The target was an XRE family transcriptional regulator from Alphaproteobacteria.

Target sequence: MSSDNVNFNRIMAGLEEVGDIVEGRSVPARVHAPAEVDVRAIRQRLGLSQNAFAARFGFSASAVKDWEQHRRRPEAAARILLTVIDREPAAVERALAYG

Starting minibinder sequence: MSMKERIIEALKKIASKLGPDQRVLIETVIYLLENNKIDLARELLENIAIAFPELNKYGIDKIIEYIEKMQ

Computed backbone of the complex, before any changes:
């Protein structure tokens, strides 16, 4: 446990050494996590059926249907991923395939 | 080692500690950085930090600041 934290801190210290002119952005109060995501709009712009969209991006088909019918809202991780799928779908496909 | 390469190494270490839903998000950041989509990588990582504040213990805030300096 603690040895992993030491290695991580060493890596971060190296990053600071390279270019640490960080002015105190001590409060990154960026409140723009997506609260609403239009799943249907994203899917339709990509030209995918619900089943194809789910398969391509690692969602269950029932989840995609429920989101579009507003029976459920996507979880935070899914909402974030959907915003990236909207703008750069290849990045998400690549990350899921693990290369 | 460049700053981008150091950031990617840190993100890979973070990803190895995460469950699958959070891991895919960090791996997407890594891919975006590797393909010079720096603005989108930063935005994604910012959204991750807001949505999962418990990940800030891994230095996500500092990584975001370093990505900003790459631009």
């Amino acid at each position: 446990m603690s040895s992993d934290n030491v290695n991580f801190n060493r890596i971060m210290a190296g990053l600071e050494e390279v270019g640490d002119i960080v002015e105190g952005r001590s409060v990154p109060a960026r409140v723009h996590a997506p609260a609403e995501v239009d799943v249907r709009a994203i899917r339709q712009r990509l030209g995918l059926s619900q089943n194809a969209f789910a398969a391509r991006f690692g969602f269950s088909a029932s989840a995609v249907k429920d989101w579009e019918q507003h029976r459920r809202r996507p979880e935070a991780a899914a909402r974030i991923l959907l915003t990236v799928i909207d703008r750069e779908p290849a990045a998400v496909e690549r990350a899921l395939a693990y290369g | 080692m460049s700053m981008k390469e150091r950031i990617i190494e840190a993100l890979k270490k973070i990803a190895s500690k995460l469950g699958p839903d959070q891991r895919v998000l960090i791996e997407t950041v890594i891919y975006l950085l590797e393909n010079n989509k720096i603005d989108l990588a930063r935005e994604l990582l910012e959204n991750i930090a807001i949505a999962f504040p418990e990940l800030n213990k891994y230095g996500i805030d500092k990584i975001i600041e370093y990505i900003e300096k790459m631009q």

All structures were computed models of the complex, and all binding outcomes were predicted from them rather than measured.

## Mutant 1: Leu25→Lys

Leu25, in helix 2 of the binder, rested against target Ala77, Ile80 and Leu81. With lysine in its place, the mutant ranked lower than the starting design, which remained the parent sequence. No reliable binding arrangement emerged, probably because burying a charge in this nonpolar patch was costly.

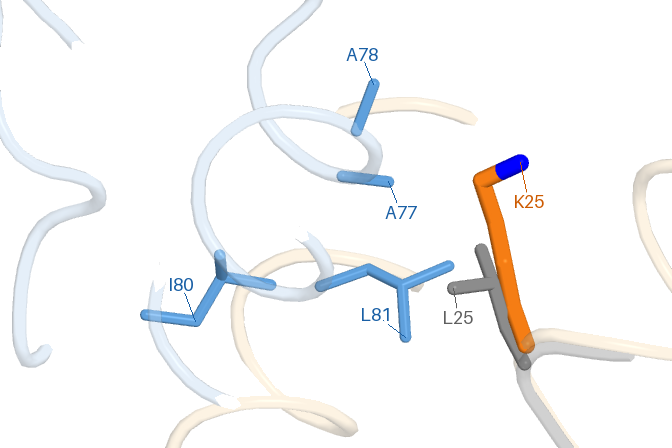
Leu25→Lys, with the old side chain in gray, the new one in orange, and target Ala77, Ala78, Ile80 and Leu81 in blue. These views use one predicted model apiece and draw its polar contacts as dashes; the text follows the consensus of the predictions, so the two can differ.

## Mutant 2: Glu68→Lys

This edit reversed the charge of Glu68 in binder helix 5, which formed a salt bridge with target Arg25. It was predicted to be harmless but was not kept. The binder shifted and Lys68 found no lasting partner, suggesting that the bridge had contributed little.

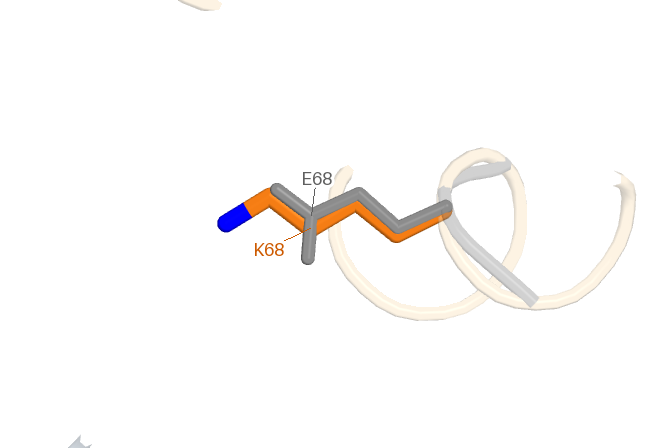
Glu68→Lys, with the old binder overlaid on the new pose and no target residue near enough to draw.

## Mutant 3: Met3→Glu

Met3 in binder helix 1 only grazed target Leu15. Substituting glutamate left the modelled interaction about as strong, and the parent sequence stood. Glu3 made no consistent contact in the altered pose, so the methionine's light touch was probably dispensable.

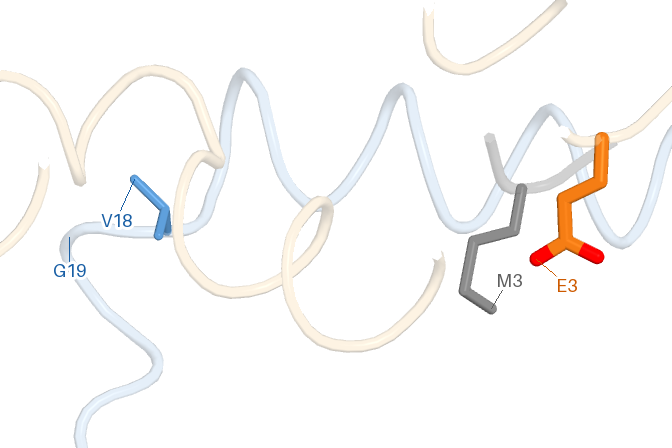
Met3→Glu, shown with target Val18 and Gly19.

## Mutant 4: Leu25→Trp

Tryptophan replaced the binder leucine that lay against target Ala77, Ile80 and Leu81. The mutant was predicted to bind worse and was dropped. It could not be placed on the target with confidence. Since tryptophan is also hydrophobic, the likely problem was the size and shape of its ring.

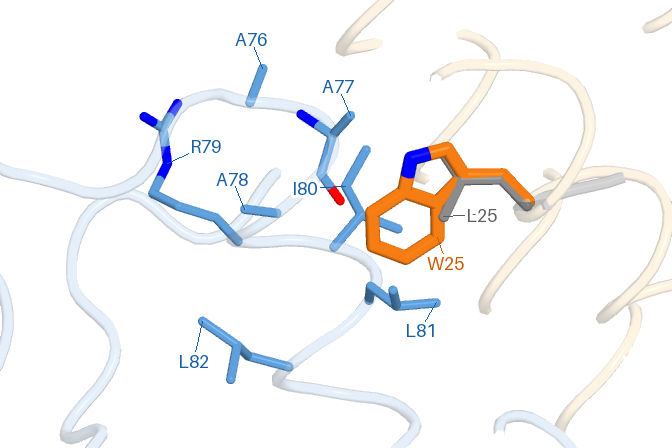
Leu25→Trp overlaid on the earlier pose, with target residues Ala76 through Leu82.

## Mutant 5: Glu27→Ile

Glu27 in binder helix 2 made only glancing contact with target Ala95 and Tyr98. With isoleucine there, the modelled interaction became much stronger, and this mutant became the parent sequence.

Ile27 packed against Ala95 and Tyr98, whose methyl group and aromatic ring probably suited a hydrocarbon better than a carboxylate. The binder also repositioned: its Tyr31 traded target Ala91 for Ala95, and its Glu34 gained a salt bridge with target Arg94. These knock-on changes may have supplied part of the gain.

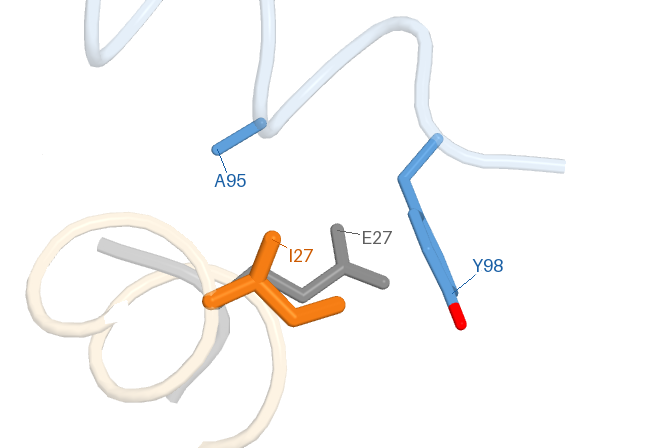
Glu27→Ile, shown with target Ala95 and Tyr98.

## Mutant 6: Tyr31→Trp and Pro53→His

Tyr31 in binder helix 2 lay against target Arg94 and Ala95, while Pro53 in helix 4 had no regular target contact. The double mutant ranked far lower and was discarded.

In the shifted pose, Trp31 touched target Ala91 and Arg94, His53 found no partner, and binder Glu34 lost its bridge to Arg94. The larger ring may have disturbed this region, or losing proline may have altered helix 4, but the effects could not be separated.

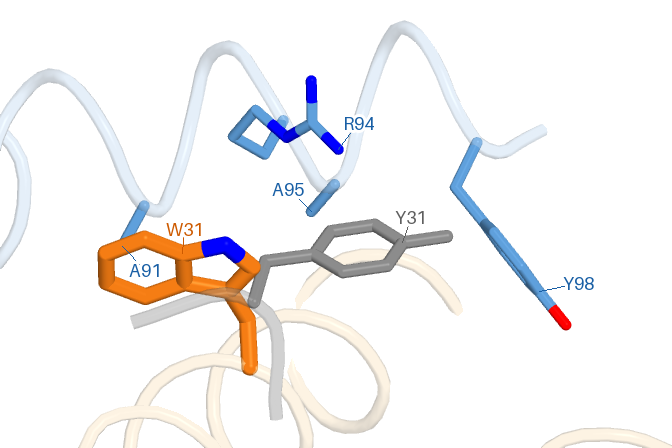
Tyr31→Trp, shown with target Ala91, Arg94, Ala95 and Tyr98.

## Mutant 7: Arg6→Gln and Val24→Phe

Arg6 in binder helix 1 hydrogen-bonded to target Asn5 and leaned on Asn5 and Phe8. Val24 in helix 2 met target Ala95 and Leu96. Together the edits were predicted to be very harmful, and neither was kept. No dependable complex resulted. Crowding by phenylalanine, loss of the arginine's contacts, or both could have been responsible.

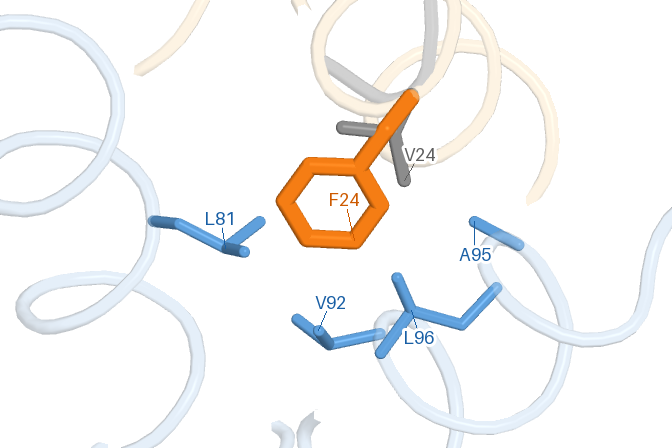
Val24→Phe overlaid on the earlier pose, with target Leu81, Val92, Ala95 and Leu96.

## Mutant 8: Arg23→Pro

Arg23 sat in binder helix 2 without any persistent target contact. Proline there made the modelled interaction much weaker and was rejected. The binder's placement became uncertain. Proline lacks a backbone amide hydrogen and restricts backbone angles, so it may have distorted the helix that carried much of the interface.

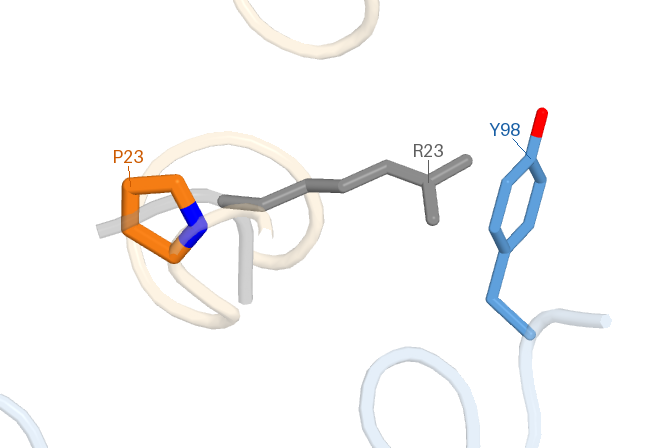
Arg23→Pro overlaid on the earlier pose, with target Tyr98.

## Mutant 9: Asp21→Leu

Asp21, early in binder helix 2, lay near the like charge of target Glu75. The leucine mutant ranked lower and was set aside. Leu21 removed that pairing and packed on target Ala77, but the pose moved and binder Val24 lost contact with target Ala95. The contacts did not clearly explain the decline; a polar or acidic residue may have suited the start of the helix better.

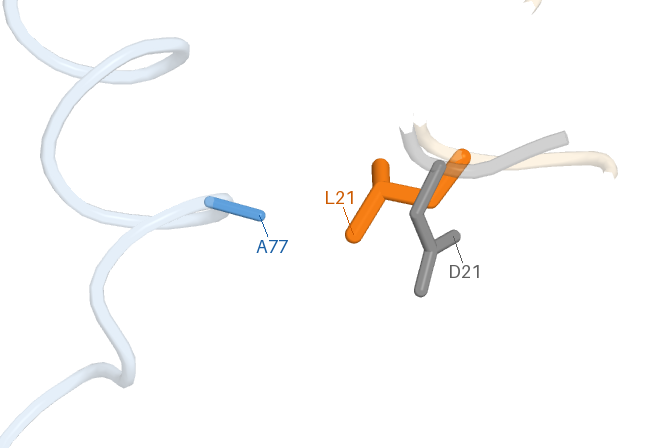
Asp21→Leu, shown with target Ala77.

## Mutant 10: Leu25→Lys

Lysine was tried at binder position 25 again, now alongside Ile27. Leu25 still contacted target Ala77, Ile80 and Leu81. Predicted binding was far worse, and the parent sequence was retained. Again no trustworthy pose was found, suggesting that the added packing at position 27 could not offset a charge in this patch.

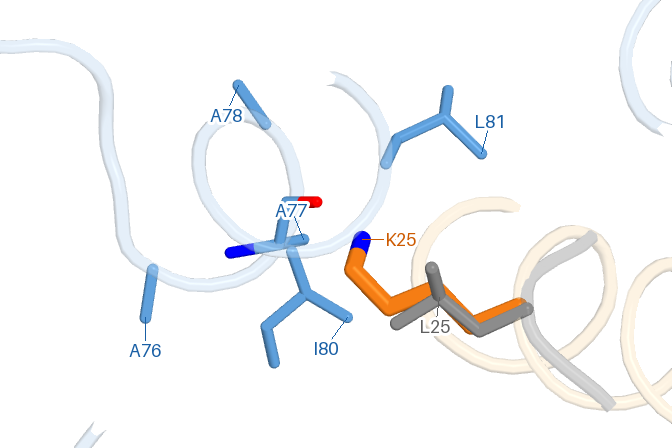
Leu25→Lys overlaid on the earlier pose, with target Ala76, Ala77, Ala78, Ile80 and Leu81.

## Mutant 11: Leu25→Arg

Arginine took the place of binder Leu25, opposite target Ala77, Ile80 and Leu81. This mutant ranked far lower and was not carried forward. Like the lysine and tryptophan mutants, it had no well-defined binding mode. The site appeared to require a side chain that was both nonpolar and moderate in size.

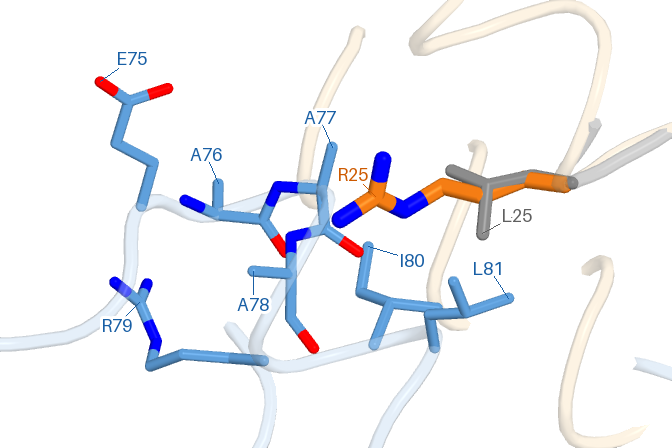
Leu25→Arg overlaid on the earlier pose, with target residues Glu75 through Leu81.

## Mutant 12: Asp21→Glu and Asn35→Asp

These edits lay at opposite ends of binder helix 2, where Asp21 was near target Glu75 and Asn35 had no stable target partner. The pair was predicted to be helpful, and both entered the parent sequence.

Glu21 brushed target Ala77, Asp35 formed a salt bridge with target Arg94, and binder Val24 slipped off target Ala95 as the pose adjusted. The new bridge and relief of repulsion near Glu75 were both plausible causes, but neither edit was tested alone.

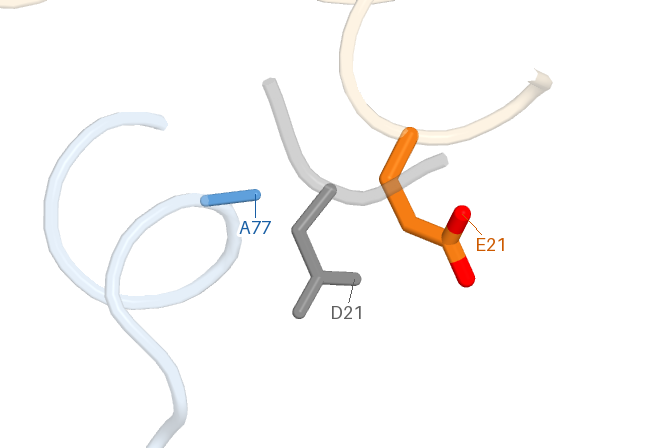
Asp21→Glu, shown with target Ala77.

## Mutant 13: Tyr58→Glu and Lys62→Arg

Neither Tyr58 in binder helix 4 nor Lys62 in helix 5 engaged the target consistently. Changing both left the ranking essentially level, so the parent sequence stayed. The pose moved, but the new residues also lacked lasting contacts, which probably explained the tolerance.

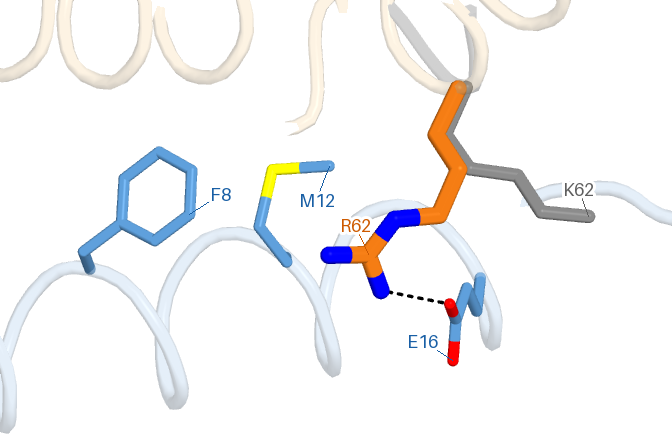
Lys62→Arg, with the old binder overlaid on the new pose, and target Phe8, Met12 and Glu16.

## Mutant 14: Asp39→Glu

Asp39 in binder helix 3, which had no sustained contact with the target, was lengthened to glutamate. The mutant was predicted to bind about equally well and was not adopted. Despite some movement of the binder, Glu39 gained no partner, and an unchanged charge outside the interface presumably mattered little.

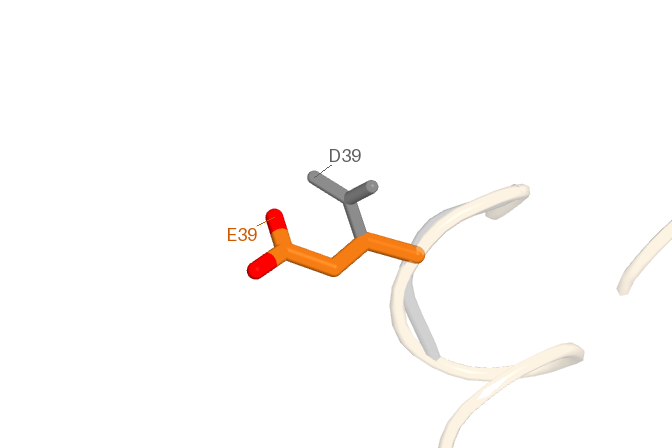
Asp39→Glu, with the old binder overlaid on the new pose and no target residue within drawing range.

## Mutant 15: Leu40→Asp

Leu40 in binder helix 3 lay against target Arg87 and Glu88. Aspartate weakened the modelled interaction, and leucine was retained.

Asp40 formed a salt bridge with Arg87 but also approached the negative charge of Glu88, while binder Ile50 picked up target Val31 in the shifted pose. Repulsion and lost packing probably outweighed these gains. Charged side chains have hydrocarbon stems, which a leucine can cover whatever the charge at their tips.

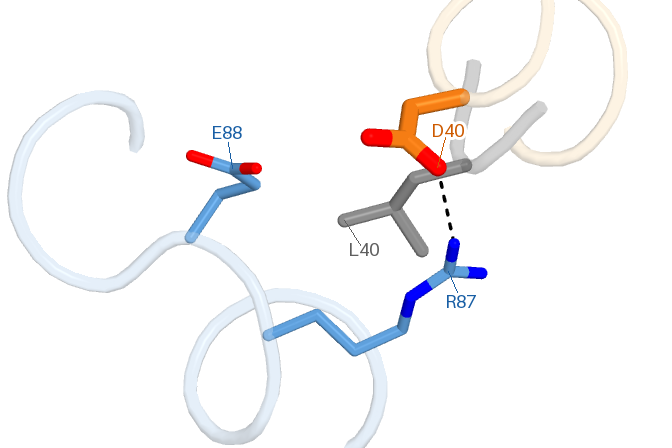
Leu40→Asp, shown with target Arg87 and Glu88.

## Mutant 16: Leu44→Ile

Leu44 in binder helix 3, which touched target Val84, was exchanged for its isomer isoleucine. The mutant ranked higher and became the parent sequence.

Ile44 reached target Thr83 as well as Val84, and the interface resettled. Binder Thr28 moved from target Ala91 and Val92 to Val84, binder Leu32 also gained Val84, and binder Tyr31 regained Ala91. Binder Phe52 lost target Ala76. Branching at the β-carbon, next to the backbone, may have let the helices fit more snugly around Val84.

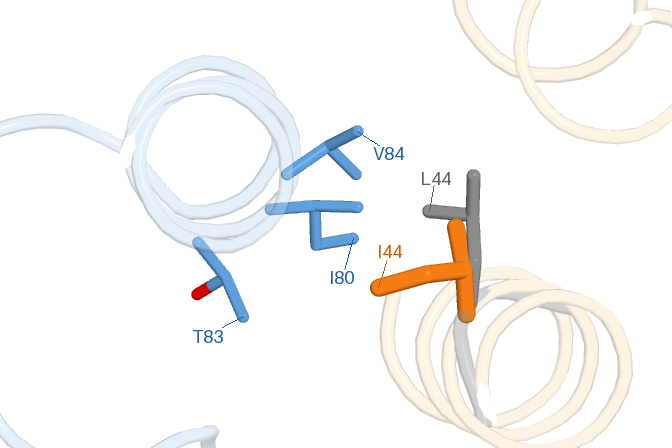
Leu44→Ile, with the old binder overlaid on the new pose, and target Ile80, Thr83 and Val84.

## Mutant 17: Val24→Ile

Val24 in binder helix 2 now contacted target Leu81 and Leu96. Enlarging it to isoleucine was predicted to be harmless, though the edit was not taken forward. As the pose shifted, Ile24 kept Leu96 and exchanged Leu81 for target Ala95, apparently an even trade of nonpolar contacts.

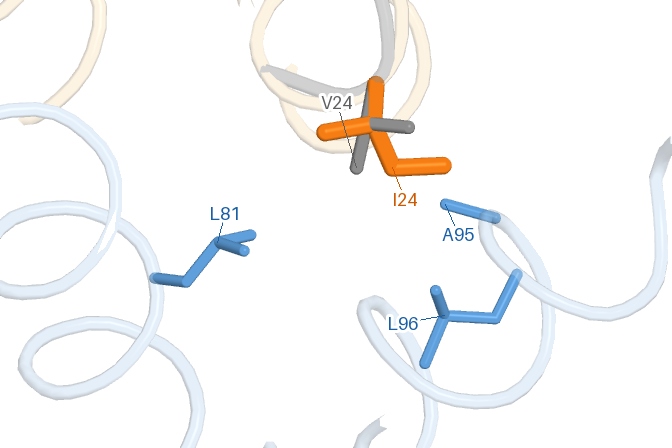
Val24→Ile, with the old binder overlaid on the new pose, and target Leu81, Ala95 and Leu96.

## Mutant 18: Ile44→Thr

Binder Ile44, packed against target Thr83 and Val84, was changed to the smaller, more polar threonine. The mutant ranked about the same, and isoleucine stayed. Thr44 held only Val84 in the adjusted pose. Threonine is also β-branched, so that shape may have mattered more than hydrophobicity or the Thr83 contact.

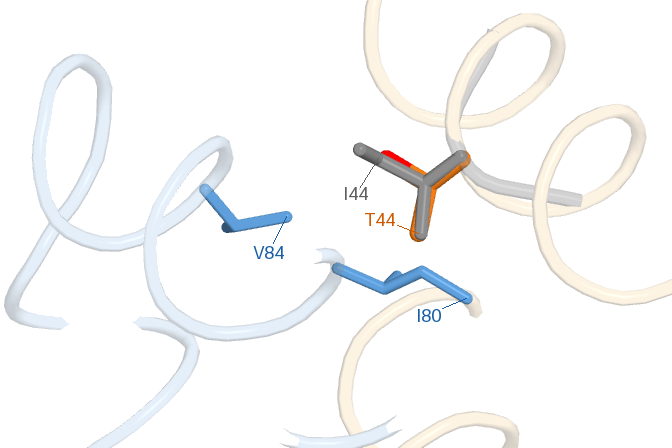
Ile44→Thr, with the old binder overlaid on the new pose, and target Ile80 and Val84.

## The resulting design

Mutant 16 was the best design overall, carrying Asp21→Glu, Glu27→Ile, Asn35→Asp and Leu44→Ile. It ranked far higher than the starting design, and its interface was predicted with confidence.

Final sequence: MSMKERIIEALKKIASKLGPEQRVLIITVIYLLEDNKIDLAREILENIAIAFPELNKYGIDKIIEYIEKMQ

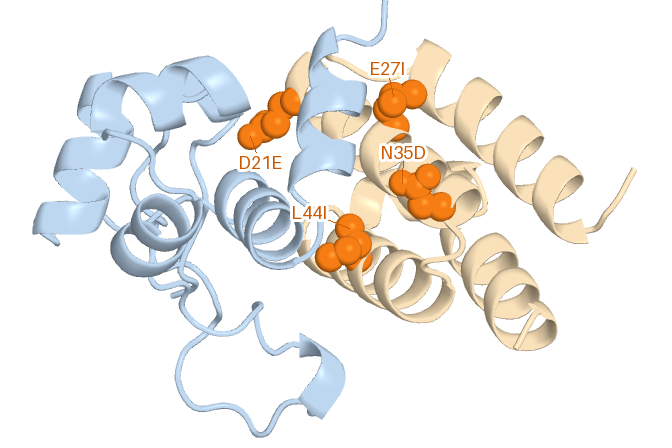
The final complex, with the target in pale blue, the binder in pale orange, and side chains that differ from the start as orange spheres.

## What the predictions favored

The predictions favored a binder whose helices 2 and 3 covered the target's helical surface from Ala77 to Leu96 with mostly compact, nonpolar side chains. Binder position 25 preferred leucine against target Ala77, Ile80 and Leu81 over every alternative tried. Isoleucine at position 27, facing target Ala95 and Tyr98, gave the largest predicted gain. Position 24 accepted valine or isoleucine against target Leu96, and position 44 appeared to favor a β-branched residue on target Val84. Position 40 did better with leucine than with aspartate, even opposite charged residues.

Salt bridges bordered this core, joining binder Glu34 and Asp35 to target Arg94, binder Glu43 to target Arg87, and binder Lys37 to target Glu88, although none was tested in isolation. Edits at binder positions 3, 39, 58, 62 and 68 made little difference.

The predictions argued against positive charge or a bulky ring at position 25, proline at 23, leucine at 21, and an acid at 40 beside target Glu88. Larger aromatic residues at positions 24 and 31 were also suspect, though each was tried only alongside another edit.